A phenylalanine on a helix of the target, a DNA-binding protein, marks the site, alongside hydrophobic strand residues and a lysine-bearing loop. The design facing it is an 81-residue helical minibinder. Every structure and outcome here comes from a computational assessment of the modelled interface, and none has been confirmed by experiment.

Target: MYNKIYERKEFMIFQVREGYIVYNAKKSFQEGHTHLKHFEAAKTAIDLVIRKKIPKSTHGYYLTSLIRLSEDDGYINKIKELMESRAQKGKKDKYYNSRNKS

Starting binder: SRQTVVTAILVEELVKRVTNGEVRRLAKQLLEVMKKLVKRPTKRLKREGRRLLREIQARAGKMSKEDRQQFKIVIKNFNAL

The predicted pose of the binder on its target:
Amino acid sequence: MYNKIYERKEFMIFQVREGYIVYNAKKSFQEGHTHLKHFEAAKTAIDLVIRKKIPKSTHGYYLTSLIRLSEDDGYINKIKELMESRAQKGKKDKYYNSRNKS
Amino acid sequence: SRQTVVTAILVEELVKRVTNGEVRRLAKQLLEVMKKLVKRPTKRLKREGRRLLREIQARAGKMSKEDRQQFKIVIKNFNAL
């Protein structure tokens, strides 16, 4: 019983009822899989991880998915730094907005 | 379970890749156990699967480095069942 619909190097995509599971077979399933809604997003995630490219504009869940799929500490750390930078900018924006309201 | 299905797929890939006949025979037996576990997980099937994992591990020297690495992931995924 196999729903594997795509394979590239160590990465697999399985079709499930509510989208796609992307899995890096060099990691345990618990540590190395993510869920994505669209097949093209799943294929793109694999391509980004293989090429060690960081998308400039995407939401945190997709960045977390790239982290879970990767074995490269440098790539993982760069994504984590991007996520942390975005979180700090959000705090500054909320702070300034509160001052301006008063 | 999705983890059981993924583990079965990894075992099937191992069956296709191993070159040693005895390791392949054991891996085929493990694949049949995994197929049954996908349908109905039982303690008996888990015990049988673990026995087969030990048998394959005892013959790790008859596997390539890449196949041993994949087998380590099979063990890790199986142990989480």

At the start, binder helix 1 lays R2, Q3, V6 and I9 across target Y2, F14, I21, Y23 and that helical phenylalanine, F29, while binder E13 pairs with target K4. From helix 4, I73 and K76 rest on target loop K26–S28, and N77 hydrogen-bonds to target Y23 and the F29 backbone. Each candidate makes a binder substitution in the baseline, the best design so far, and is compared with it.

Introduce E12→S and the prediction is a decline in binding. Binder E12, in helix 1, has no lasting target contact, yet the serine variant cannot be placed reliably. The contacts do not explain this; serine's low helix propensity might.

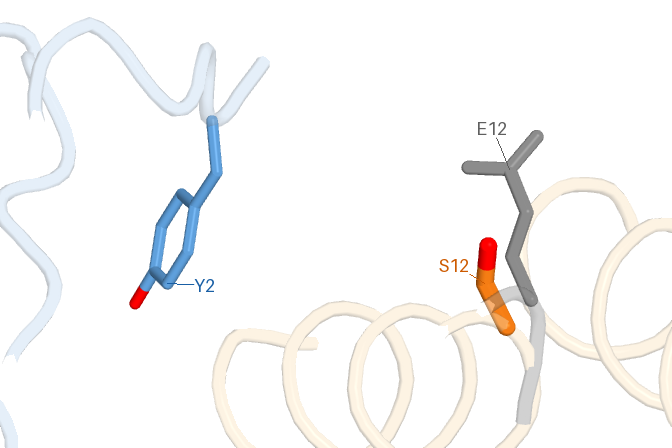
E12→S near target Y2, with the old side chain gray, the new one orange and target residues blue. Throughout, dashed lines are the polar contacts of just the one model drawn; the discussion ignores those that don't recur across predictions.

For the L31→F variant, predicted binding deteriorates. Binder L31 sits in helix 2 without a steady target contact, and phenylalanine leaves the docking uncertain. The larger ring may disturb the binder's own packing.

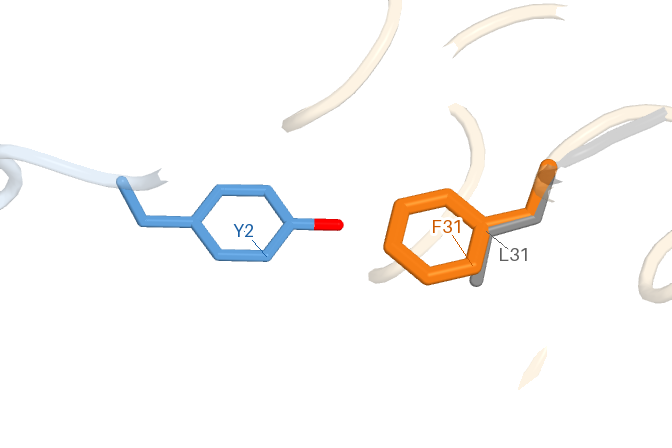
L31→F overlaid on the baseline pose, with target Y2.

The R2→Q variant is expected to gain affinity. At the start of helix 1, glutamine keeps arginine's contacts with target I21 and F29 and adds packing and a hydrogen bond with target Y2. A shorter, neutral side chain plausibly suits this largely nonpolar patch. This candidate becomes the baseline.

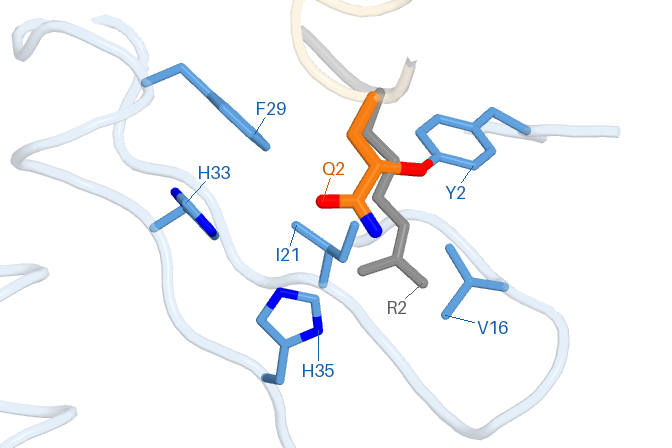
R2→Q with target Y2, I21 and F29.

Introduced into the baseline, I73→Y produces a large loss in predicted binding. Isoleucine on helix 4 lies against target K26 and K27, presumably along their nonpolar portions. Tyrosine yields no dependable complex, suggesting that the ring fits poorly beside this loop.

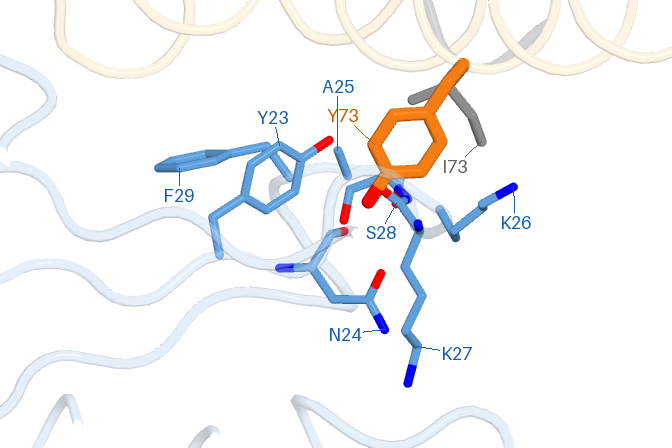
I73→Y overlaid on the baseline pose, with target K26 and K27.

When N77→W is introduced, modelled binding declines sharply. The helix 4 asparagine hydrogen-bonds to target Y23 and the F29 backbone, whereas the tryptophan variant finds no clear placement. A bulky indole probably cannot replace a small amide that both donates and accepts hydrogen bonds.

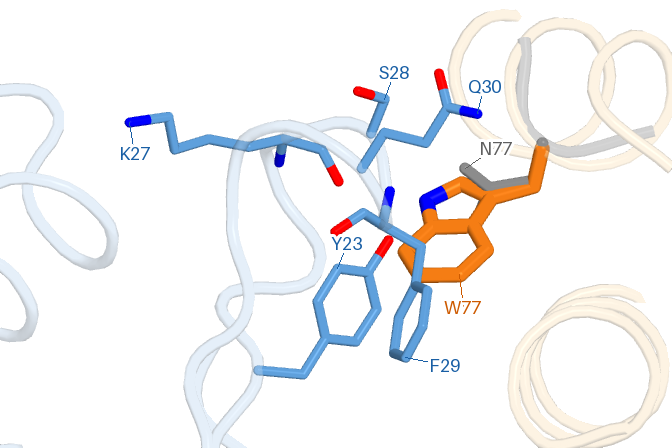
N77→W overlaid on the baseline pose, with target Y23 and F29.

Introduce I9→V and what you get is a large improvement in predicted binding. Both side chains reach from helix 1 to target F14, so the contacts leave the gain unexplained. Being one carbon smaller, valine may let the helix settle better against the strand. V9 joins Q2 in the baseline.

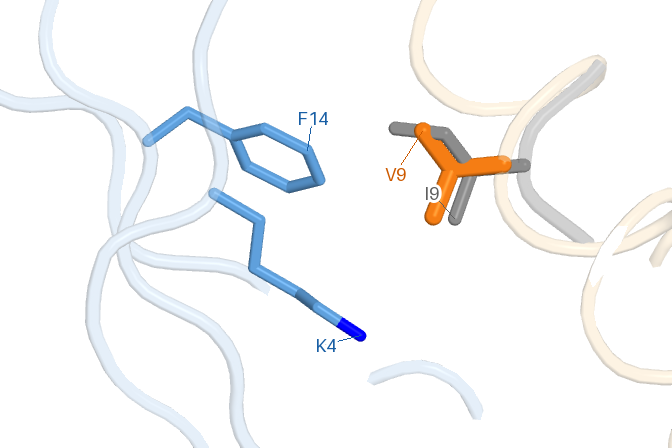
I9→V with target K4 and F14.

For the E13→F variant, computed binding deteriorates greatly. The helix 1 glutamate forms a salt bridge with target K4, although it also lies near the like-charged target E7. Phenylalanine can pair with neither charge, which may be why its complex is poorly defined.

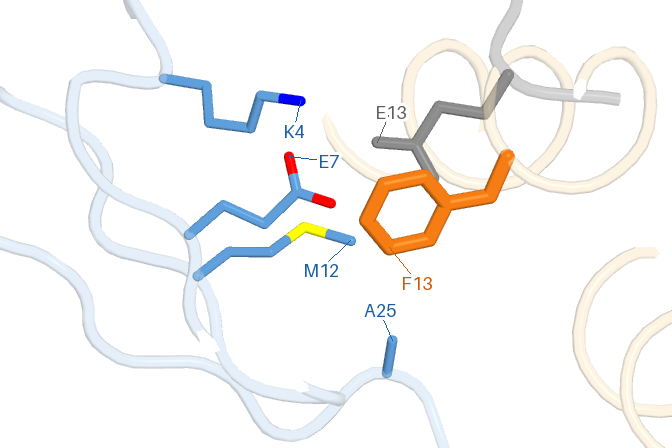
E13→F with target K4, E7 and M12.

The L10→Y variant is predicted to lose much of its affinity. Leucine on helix 1 makes a hydrophobic contact with target M12, and with tyrosine the binder has no reliable position. The longer, rigid side chain may crowd this spot.

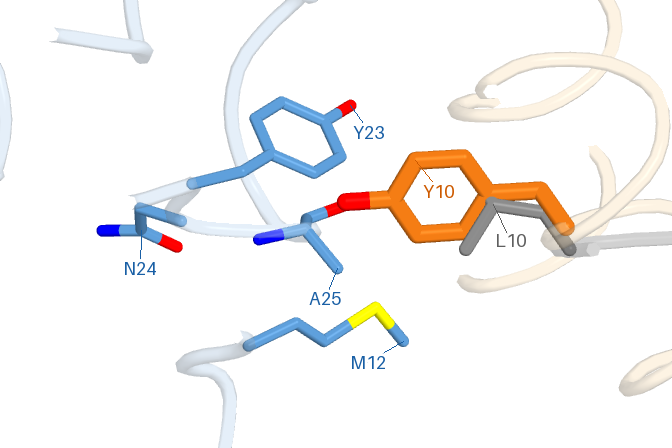
L10→Y overlaid on the baseline pose, with target M12 and Y23.

Introduced into the baseline, L10→D produces a large loss in modelled binding. The contact with target M12 again gives way to uncertain docking. Aspartate is small and charged, so the results together suggest a need for moderate size and nonpolar character. L10 stays.

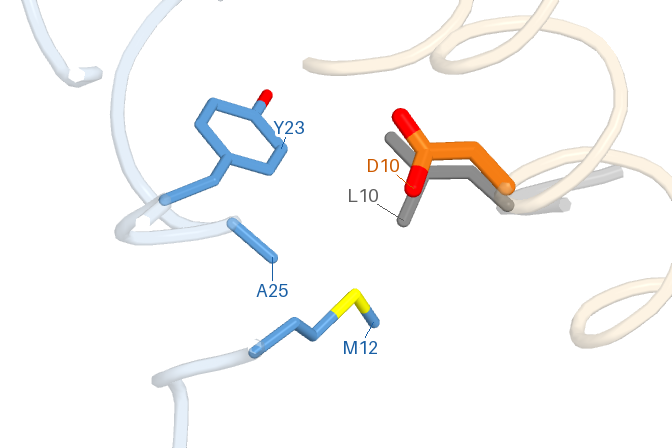
L10→D overlaid on the baseline pose, with target M12, Y23 and A25.

When I73→Y is introduced into the baseline that now carries V9, predicted binding falls steeply. Isoleucine here touches target A25 as well as K26 and K27, while tyrosine again gives no trustworthy arrangement. The change in helix 1 apparently does nothing to accommodate the ring.

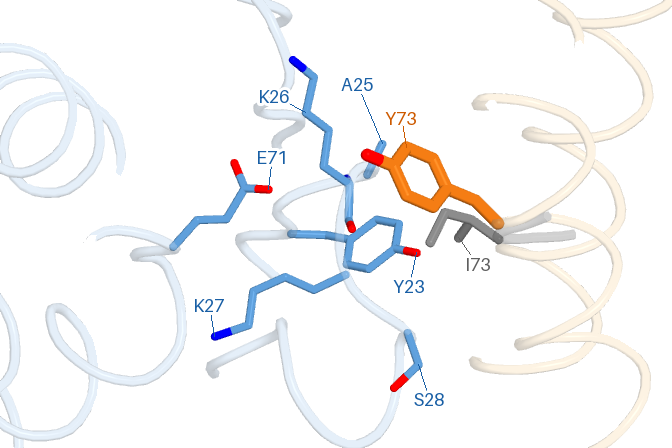
I73→Y overlaid on the baseline pose, with target A25, K26 and K27.

Introduce I73→L and the computed result is a large decline in binding. Isoleucine's fit against target A25, K26 and K27 is replaced by an unresolved placement. Leucine has the same size and similar hydrophobicity, so the branching of the side chain seems to matter.

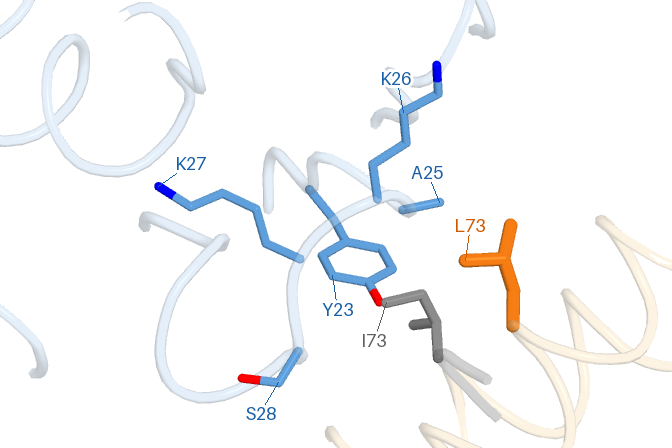
I73→L with target A25, K26 and K27.

For the V6→F variant, binding is expected to deteriorate severely. This helix 1 valine nestles among target F14, Y23 and F29, and phenylalanine leaves no convincing complex. Another ring probably overfills the space between these aromatic side chains.

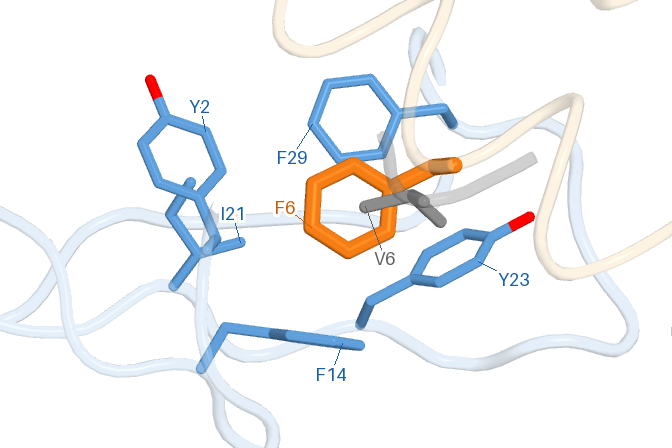
V6→F with target F14, Y23 and F29.

The Q2→W variant is predicted to keep roughly the baseline's affinity. Glutamine now contacts target Y2, I21 and F29 without its earlier hydrogen bond. Tryptophan retains target I21 and F29 but exchanges Y2 for F14 and V16. There appears to be room for bulk but no net reward, and Q2 stays.

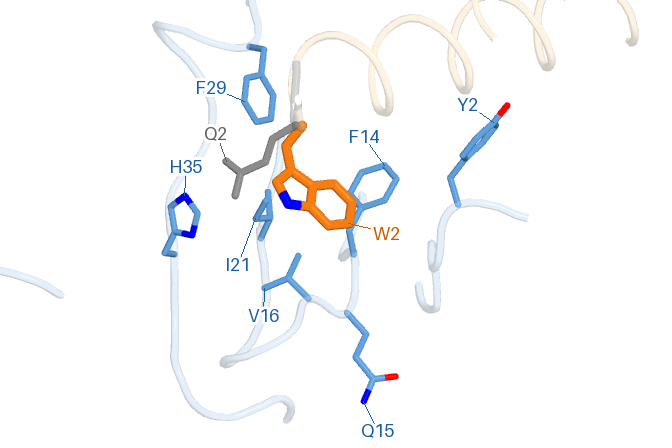
Q2→W with target Y2, F14, V16, I21 and F29.

Introduced into the baseline, V5→L produces essentially no change in modelled binding. Either helix 1 side chain leans on target Y2, and the extra carbon finds no new partner. V5 is retained.

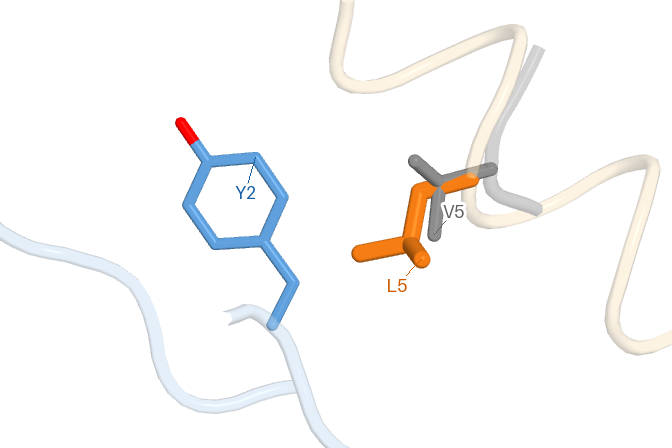
V5→L with target Y2.

When S1→Y is introduced, predicted binding declines sharply. Serine, in the loop at the binder's N-terminus, only grazes target Y2, and tyrosine holds no steady contact. So small a change in contacts does not account for so large a loss.

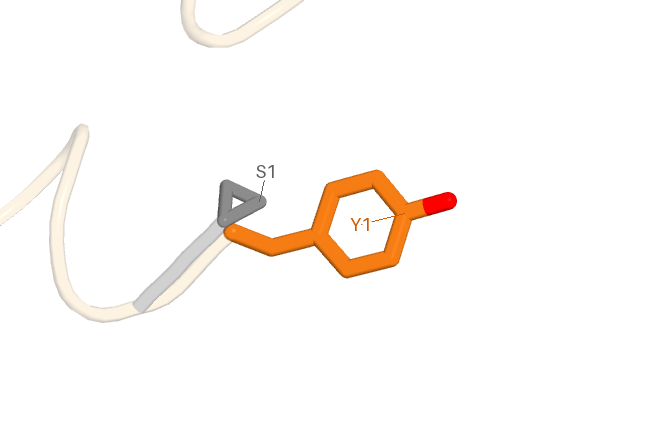
S1→Y, with no target residue near enough to be drawn.

Introduce Q3→V and the prediction is an improvement in binding. Both residues sit against target F29 from helix 1, but valine offers a wholly nonpolar surface, which likely suits the ring better than an amide does. V3 is carried forward.

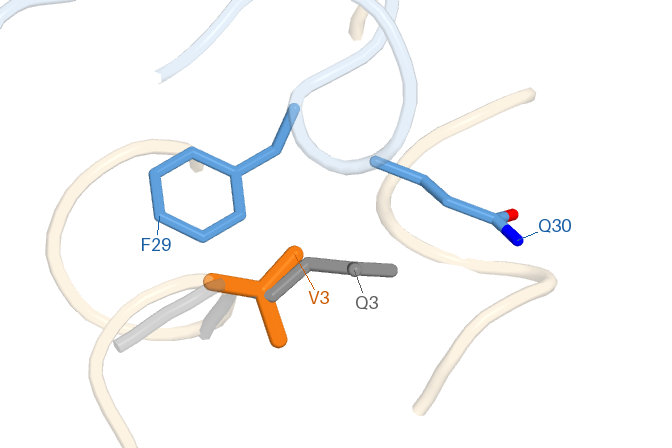
Q3→V with target F29 and Q30.

For the E13→R variant, modelled binding improves. Reversing the charge gives up the salt bridge to target K4, but turns the like-charge encounter with target E7 into a salt bridge and adds packing against target M12. Binder Q70, in helix 4, also gains a hydrogen bond to the target A25 backbone. Better charge matching is a plausible cause, and R13 enters the baseline.

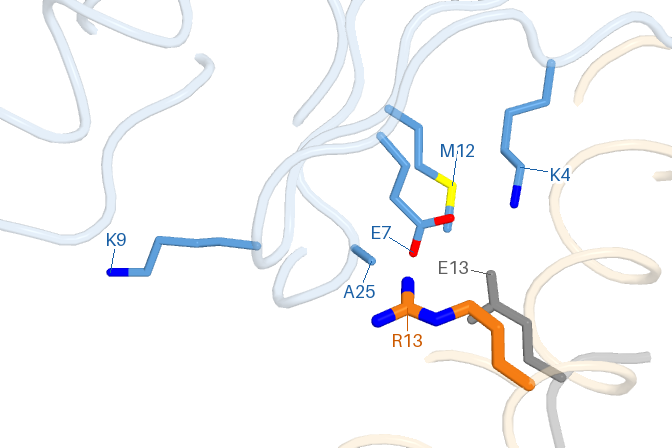
E13→R with target K4, E7 and M12.

The R13→K variant is expected to keep about the same affinity. Lysine preserves the bridge to target E7 and the contact with M12, though it comes near the positive target K4. Elsewhere, binder A8 picks up target Y2. Either long, positive side chain seems to serve, and R13 remains.

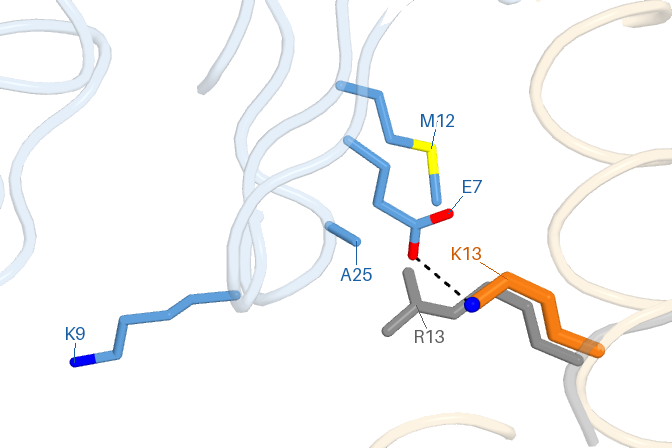
R13→K with target E7 and M12.

Introduced into the baseline that now includes V3 and R13, I73→L produces a loss in predicted binding. This time leucine has a defined position, keeping target K26 and K27 and adding S28. Binder Q2 also reaches target F14, and binder K76 forms a salt bridge with target E31. These added contacts do not explain the decline, though it agrees with the earlier preference for isoleucine, which stays.

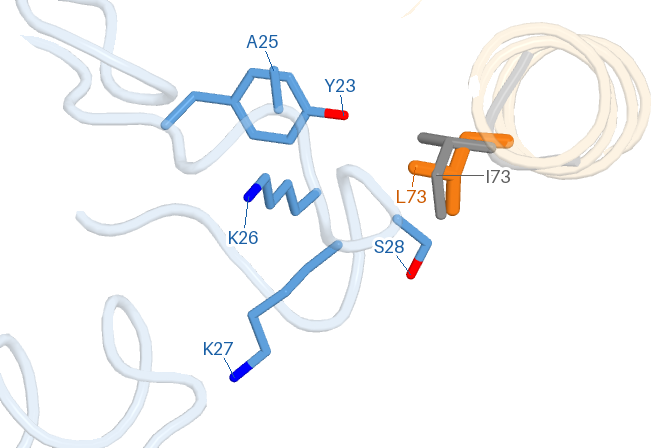
I73→L with target K26, K27 and S28.

The best design overall is R2→Q + Q3→V + I9→V + E13→R, with a confidently modelled interface and far better predicted binding than the start.

Final binder: SQVTVVTAVLVERLVKRVTNGEVRRLAKQLLEVMKKLVKRPTKRLKREGRRLLREIQARAGKMSKEDRQQFKIVIKNFNAL

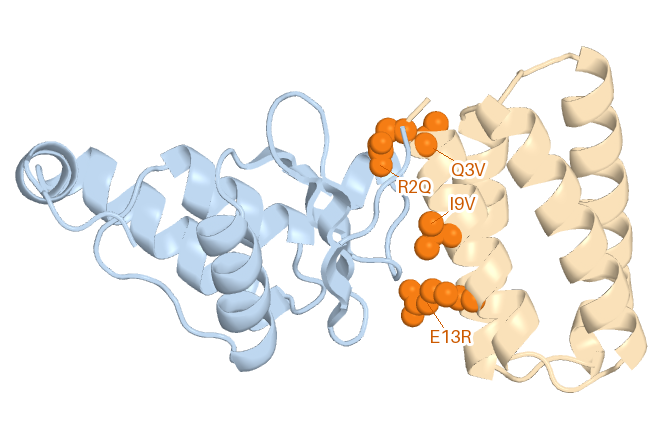
The whole final complex, with the target pale blue, the binder pale orange and side chains that differ from the start as orange spheres.

Against this target, the predictions favor compact aliphatic side chains along binder helix 1: V3 on target F29, V6 among target F14, Y23 and F29, V9 on target M12 and F14, and L10, which ends up against target Y23. Binder position 2, beside target I21 and F29, does better with neutral glutamine than with arginine and also accepts tryptophan. Position 13 favors a long, positive side chain that pairs with target E7 while lying along M12.

On binder helix 4, the predictions favor isoleucine at 73 against target K26 and K27, and asparagine at 77 for hydrogen bonds to target Y23 and the F29 backbone. Binder Q70 and K76 add contacts with the target A25 backbone and S28, respectively, though neither is tested by substitution.

The predictions argue against aromatic residues at binder positions 6, 10, 13, 73 and 77, aspartate at 10 and even leucine at 73. They also favor keeping binder S1, E12 and L31, where the substitutions tried weaken predicted binding despite little or no contact with the target.